# Side-chain replacements in an antibody Fv against an anti-sigma factor antagonist

The binder covered a surface of loops and short helical stretches on an anti-sigma factor antagonist from Nitrospirales. This surface combined an exposed tryptophan and a patch of leucines with several aspartates, serines and threonines.

Target sequence, possibly one domain of the protein: MLAVREHSQHNTKILDLSGCFDANSKLGLEVAILGAKEMGCQHIILNFSDISWIDSLGLGQLFLWYHKMRPHHVHLSIVSPQPTVKDLLESTHLSEIVPIYQSENEALEAHLQSPSS

Starting Fv: VH: EVQLQESGPSLVKPSQTLSLTCSVTGDSITRSDYSWIRKFPGNKLEYMGYINFIGRAHYHPSLKSRISITRDTSKNQYYLQLNSVTTEDTATYYCASMSSAVWGAGTTVTVSS VL: DIVLTQSPATLSVTPGDSVSLSCRASQSVKDLLHWYQQKSHESPRLLIKYADELDSGIPSRFSGSGSGTDFTLSINSVETEDFGMYFCQQIRYGPHTFGGGTKLEIK

Here is the predicted structure of the unmutated complex.
């Protein structure tokens, strides 16, 4: 089961994720991401520090949310993935569309330096 | 419903390679992650490693030099190889689904001359 | 690796007694802790997930509590079918380590 805890910094929503990233995580993640979009956030940070594994359906949700948020100019990034999860995200090429950073501060700095859409 | 069944030898000589098969039914091994876990005499459990849904294996650091986990998606099976076994590798070996937390019944392997 | 220390190692009780089993983690695992039961000659069965969520089909006499480093599995009115081994497992960090187990046995 995926737990999602939220906090904000500037115009960025930070989602602290914990547990299993699988088919059962779809609704909780959806509510959090759509909620952040409706509040006008332009950047959503997915904190993966407490995610120790992801299955194929969980990975599919990440690709899905990238595509759903792109037309609304809502940028997703992932921070602090554990080594085995990071290997999975790189091997499946998710990291090529959703940037991975070591920390929330790095993700915030990268977003503030990006050209506005 | 996911079911797992271990198979392989019950006796292996020291210095040989232990090879086990896990047969999975009720789910595809390309949809989730599958692990090998062993229980020593004295009831201690050790998480040995797993193979993820894209076929990449990850191992406990203490076993990394001599363990291999592989799969055959056409048979829906995954495998354990443990090289250079000693009597300390005597244990009951389980395969398990990480997503459903379902375990096989286990197979006891004795390492003895 | 995160070390899980279970106590007591053995707990001898009479059916009908209520008991608590302890699991202490060497560092915080938040609520990312599972409990398993293993009866003689059976495979482990998941009882409690995420510290306090009963798995499907598990009797309500089982409950879990705790977070961070200190966790408790409670059995209200032990039944004869409950005797066996109980293990905790953390899933916050890979590798997903297990505790040493508590044996629940008839007095």

Residues are numbered sequentially along each chain, not by an antibody scheme, and binder residues are marked VH or VL. Every structure, and every rise, fall or tie in affinity, was computed rather than measured.

In the starting model, VH CDR-H2 lay against the target's helical residues, including L59, T84, D87 and L88. CDR-H1 and CDR-H3 met target W53, while VL reached target M1, D50, S52 and Q82. Each variant was built on, and compared with, the current lead: the best design up to that point.

## 1. VL Y93K

VL Y93, in CDR-L3, only grazed target S49, S52 and Q82. With lysine in its place, predicted affinity rose, and the variant became the current lead.

VL K93 hydrogen-bonded to the backbone of target S49, and VH R56 gained packing against target D87. A flexible, positively charged side chain may suit this polar loop, next to target D50, better than a little-used ring.

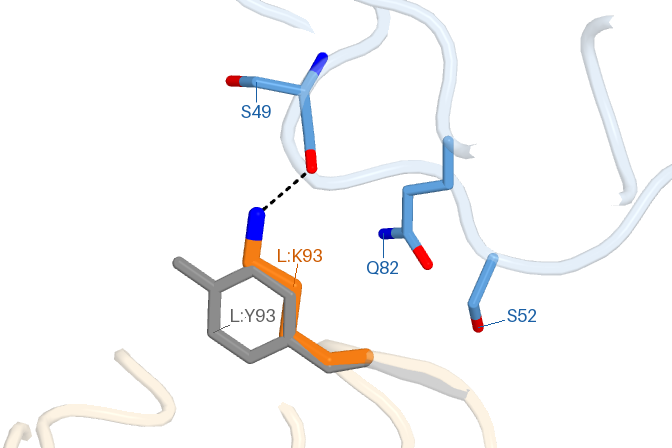
VL Y93K beside target S49, S52 and Q82, with the old side chain gray, the new one orange and the target's residues blue. Only one of the repeated predictions is pictured each time, with dashes for its possible hydrogen bonds; some don't hold up in repeat predictions, and the text doesn't count them.

## 2. VH F53L

VH F53, in CDR-H2, packed against target D55, S56, L59 and L88. The leucine variant scored far below the current lead.

Leucine kept three of those partners but no longer reached target L59, and VH R56 lost a hydrogen bond to target S91. The broad ring probably filled this partly hydrophobic patch in a way that a smaller, branched side chain could not.

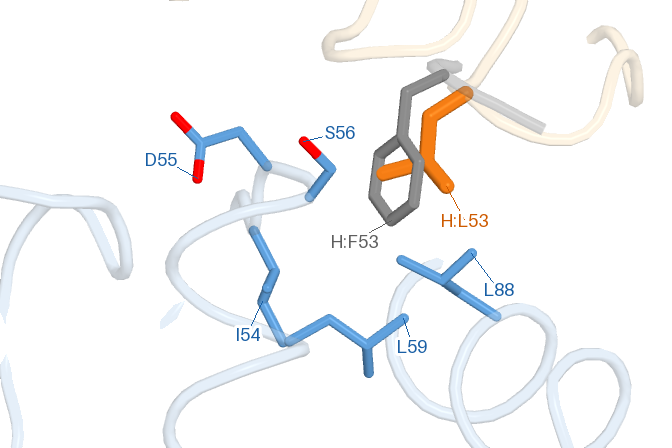
VH F53L with target I54, D55, S56, L59 and L88.

## 3. VL G94A

VL G94, in CDR-L3, used its backbone to hydrogen-bond with target Q82. Replacing it with alanine left predicted affinity about the same, and glycine stayed.

The backbone bond survived, and the methyl group added no contact. The hydrogen bonds from VH Y50 to target T84 and from VL K93 to target S49 disappeared, which suggested that neither was decisive on its own.

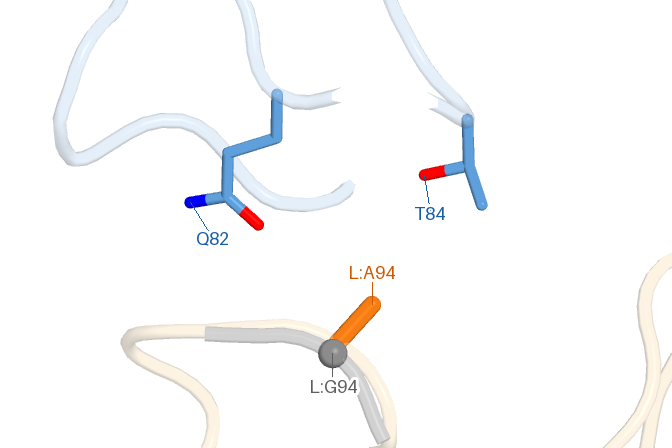
VL G94A with target Q82 and T84.

## 4. VL G94H

The same glycine, with its backbone bond to target Q82, was next replaced by histidine. This variant scored level with the current lead and was not kept.

VL H94 packed against target T84 but lacked the Q82 bond. Also lost were the VL K93 bond to target S49 and the packing of VL L32 and R92 against target S18 and D50, respectively. The gain and losses may have cancelled.

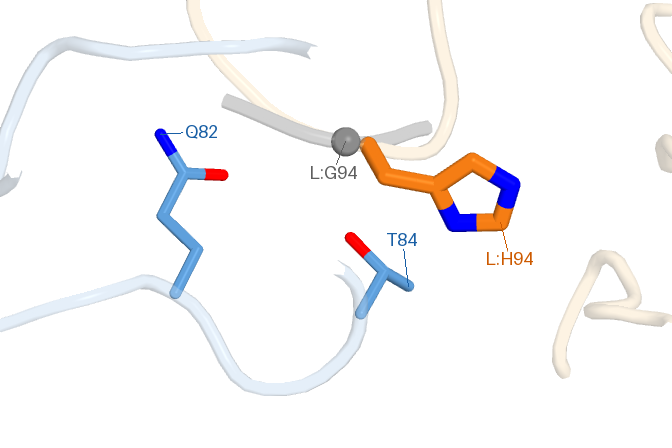
VL G94H with target Q82 and T84.

## 5. VH R31S

VH R31, in CDR-H1, made backbone hydrogen bonds to target S56. Serine produced no appreciable change in predicted affinity, so the current lead stood.

VH S31 still bonded to target S56 through its backbone, although the backbone-to-backbone bond was gone. The position seemed to work through its main chain, with little need for arginine's length or charge.

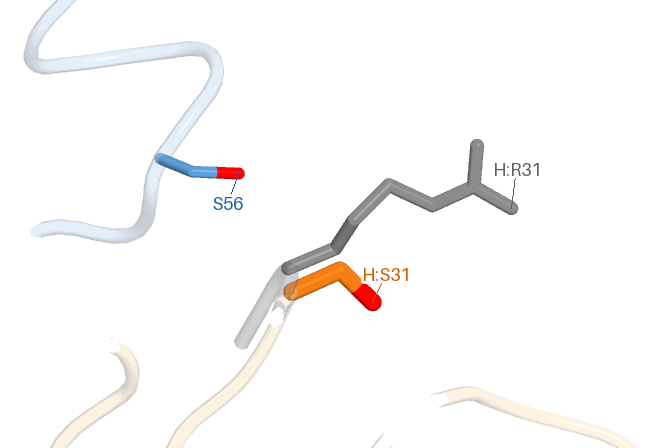
VH R31S with target S56.

## 6. VH T30S

VH T30, also in CDR-H1, made only marginal contact with target S56. The serine variant scored about the same as the current lead and was set aside.

Serine's contact was equally faint. The methyl group it lacked had apparently done little at this edge of the interface.

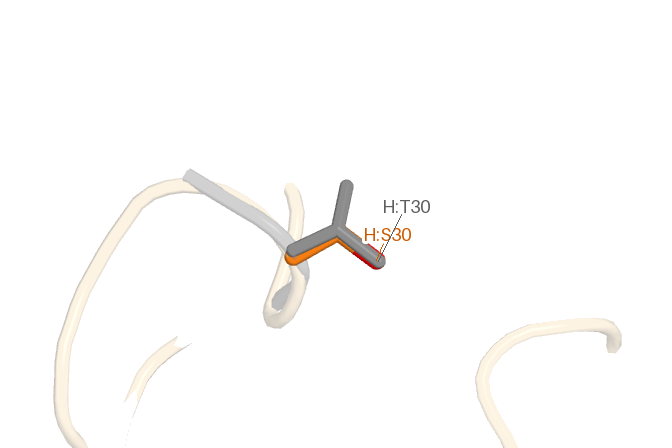
VH T30S, with no target residue close enough to be drawn.

## 7. VH I54V

VH I54, in CDR-H2, rested against target L88 and T92. Predicted affinity held steady when it was shortened to valine, and isoleucine was retained.

Valine only brushed target L88, S91 and T92, while VH R56 traded its hydrogen bond to target S91 for packing against it. This packing seemed less important than that of neighbouring VH F53. The same S91 bond had been lost in variant 2, so its loss alone was unlikely to explain that large fall.

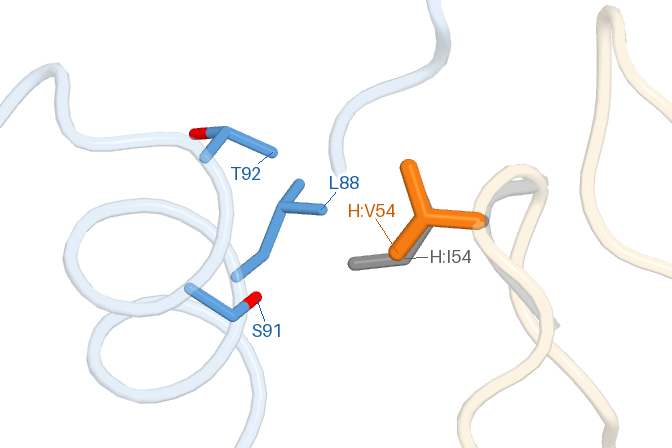
VH I54V with target L88, S91 and T92.

## 8. VL D31E

VL D31, in CDR-L1, had no persistent contact with the target. Glutamate scored on a par with it, leaving the current lead unchanged.

The longer side chain found no stable partner either. With the charge preserved and nothing new touched, there was little reason for a difference.

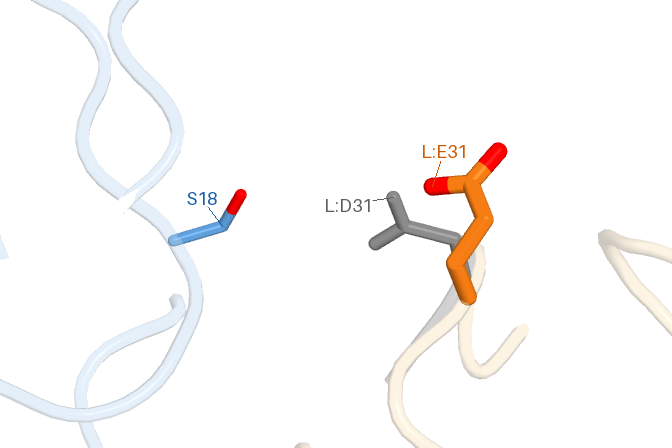
VL D31E with target S18.

## 9. VH N52M

VH N52, in CDR-H2, lay just within reach of target L88. On replacement with methionine, predicted affinity fell, and the variant was dropped.

Methionine did pack against target L88, but three nearby contacts vanished: VH I54 with target T92, VH R56 with target S91, and VH H58 with target D87. The larger side chain may have disturbed how the loop sat against the helix.

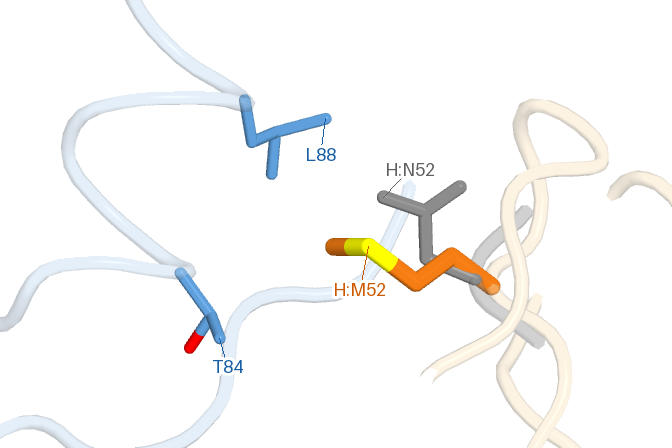
VH N52M with target T84 and L88.

## 10. VH D33N

In the current lead, VH D33 of CDR-H1 packed against target W53 and hydrogen-bonded to it. The asparagine variant scored above that design and took its place, carrying VL K93 along.

VH N33 bonded instead to the backbone of target I54. VH F53 gained packing against target I54, and VL H96 against target W53. Asparagine is about the size of aspartate, but it is neutral and can donate hydrogen bonds. That probably suited a partly enclosed spot near the target's backbone and its acidic D55.

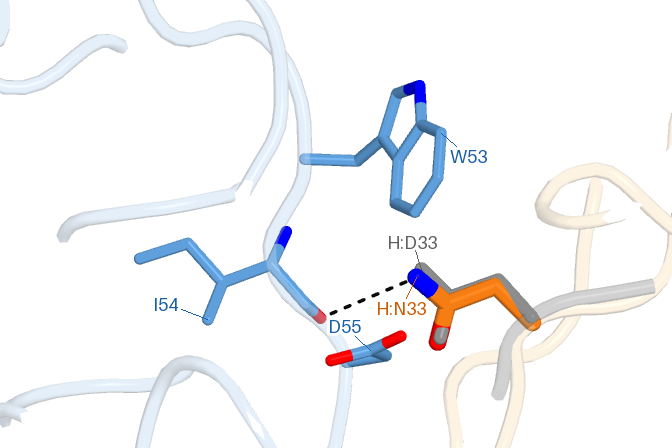
VH D33N with target W53, I54 and D55.

## 11. VH N33R

The new VH N33, bonded to the backbone of target I54, was replaced by arginine. Predicted affinity fell sharply, and asparagine stayed.

The complex could not be modelled reliably, so no new contacts could be assigned. Arginine may simply have been too long for the space beside target W53. Removing negative charge was evidently not sufficient in itself.

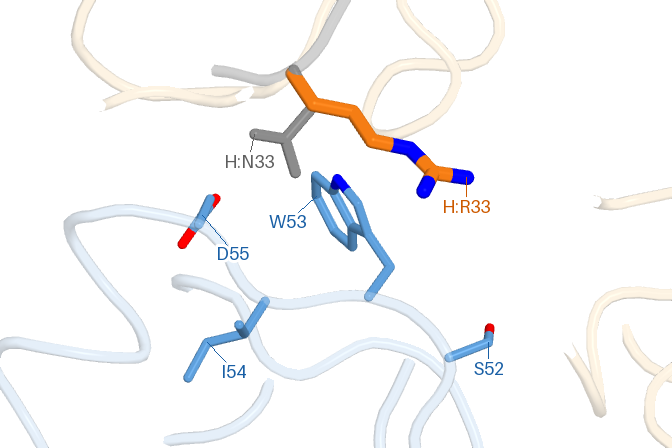
VH N33R with target S52, W53, I54 and D55.

## 12. VL G94F

VL G94, still bonded through its backbone to target Q82, was replaced by phenylalanine. Predicted affinity rose, making this the current lead, with VL K93 and VH N33 retained.

VL F94 kept the Q82 bond and packed against target T84, although VH Y50 lost its hydrogen bond to that threonine. Alanine had offered only the bond and histidine only the packing, so having both was a plausible reason for the gain. Those variants had been built on an earlier lead, however, which made the comparison imperfect.

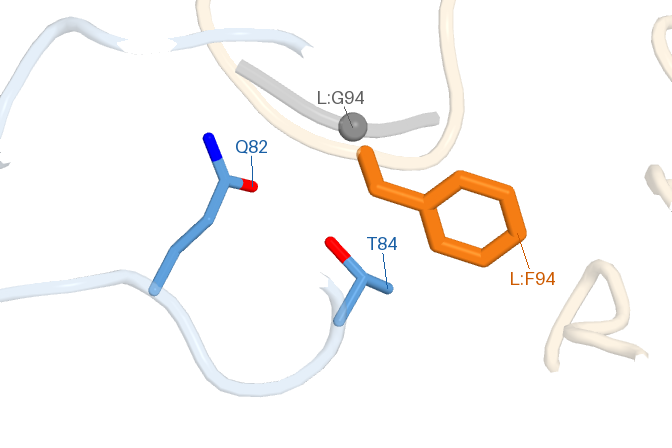
VL G94F with target Q82 and T84.

## 13. VL R92Q

VL R92, in CDR-L3, formed a salt bridge with target D50 and a backbone hydrogen bond to target Q82. With glutamine, the variant scored much like the current lead and was not carried forward.

Glutamine hydrogen-bonded to target D50 and preserved the backbone bond, while VL L32 gained packing against D50. A neutral polar partner seemed adequate, perhaps because VL K30 also offered that aspartate a positive charge.

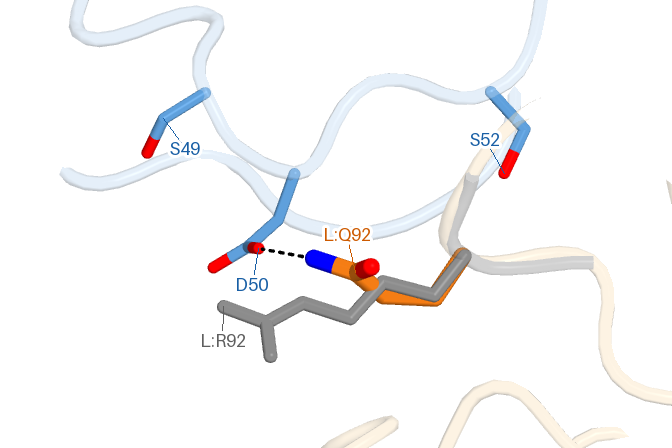
VL R92Q with target S49, D50 and S52.

## 14. VH Y50S

By this stage VH Y50, in CDR-H2, made only glancing contact with target T84. The serine variant scored below the current lead, so tyrosine remained.

Serine had no lasting target contact, and VH H58 gained a hydrogen bond to target D87. These contacts did not explain the fall. The ring may have supported neighbouring binder residues.

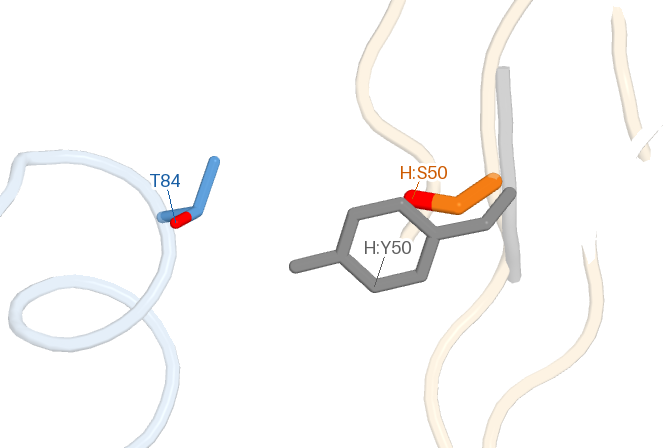
VH Y50S with target T84.

## 15. VH N52F

VH N52, with its light touch on target L88, was replaced by phenylalanine. Predicted affinity fell, and the current lead was kept.

The ring packed against target T84 and L88. VH H58 gained a hydrogen bond to target D87, and VH S99 gained packing against target W53, so the contacts did not account for the result. Methionine had also added packing here and scored below its lead, suggesting that a small, polar asparagine better preserved the loop's shape.

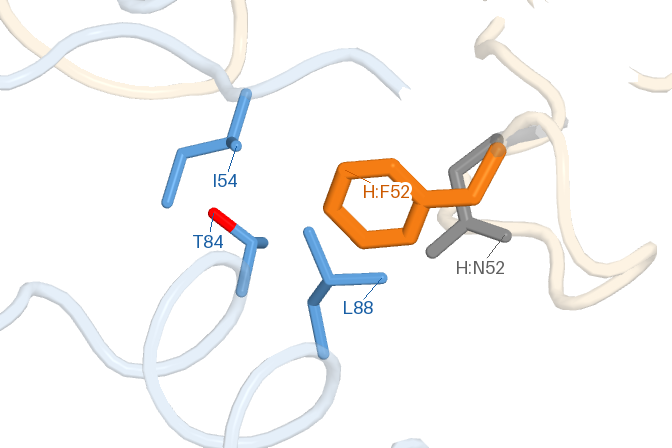
VH N52F with target I54, T84 and L88.

## The final design

The best design overall was variant 12, which combined VL Y93K, VH D33N and VL G94F. Its predicted affinity was far above that of the starting Fv, and its interface was modelled with confidence.

Final Fv: VH: EVQLQESGPSLVKPSQTLSLTCSVTGDSITRSNYSWIRKFPGNKLEYMGYINFIGRAHYHPSLKSRISITRDTSKNQYYLQLNSVTTEDTATYYCASMSSAVWGAGTTVTVSS VL: DIVLTQSPATLSVTPGDSVSLSCRASQSVKDLLHWYQQKSHESPRLLIKYADELDSGIPSRFSGSGSGTDFTLSINSVETEDFGMYFCQQIRKFPHTFGGGTKLEIK

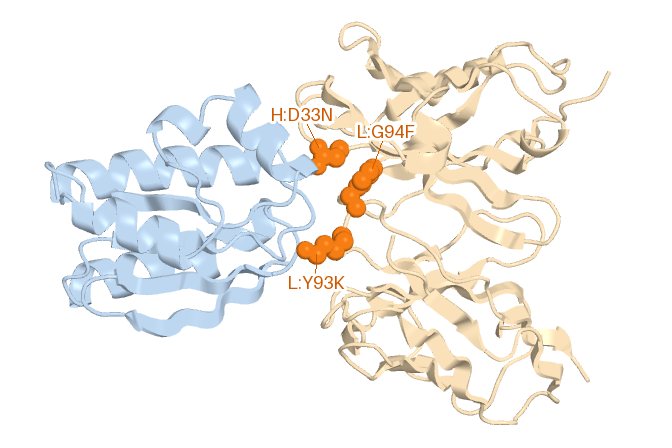
The whole final complex, with the target pale blue, the binder pale orange and the side chains that differ from the start shown as orange spheres.

## What this target wants from a binder

The predictions favored two kinds of residue around the target's W53 loop and leucine patch: an aromatic ring at VH 53, spanning target I54, D55, S56, L59 and L88, and a compact, neutral amide at VH 33, bonded to the backbone of target I54. In the final model, VH M98, VL I91 and VL H96 surrounded target W53, and VH R56 and H58 engaged target D87, although these positions were never varied.

In CDR-L3, the predictions favored phenylalanine at VL 94, covering target T84 while keeping the backbone bond to target Q82. They preferred lysine to tyrosine at VL 93, though its bond to target S49 did not persist in the final model. Either arginine or glutamine at VL 92 served target D50. VH 30, 31 and 54 and VL 31 tolerated the replacements tried, without gain.

The predictions argued most strongly against leucine at VH 53 and arginine at VH 33, and also against bulky hydrophobic residues at VH 52 and serine in place of VH Y50. They favored side chains that fitted the available space and spared their neighbours, since added contacts alone did not reliably raise predicted affinity.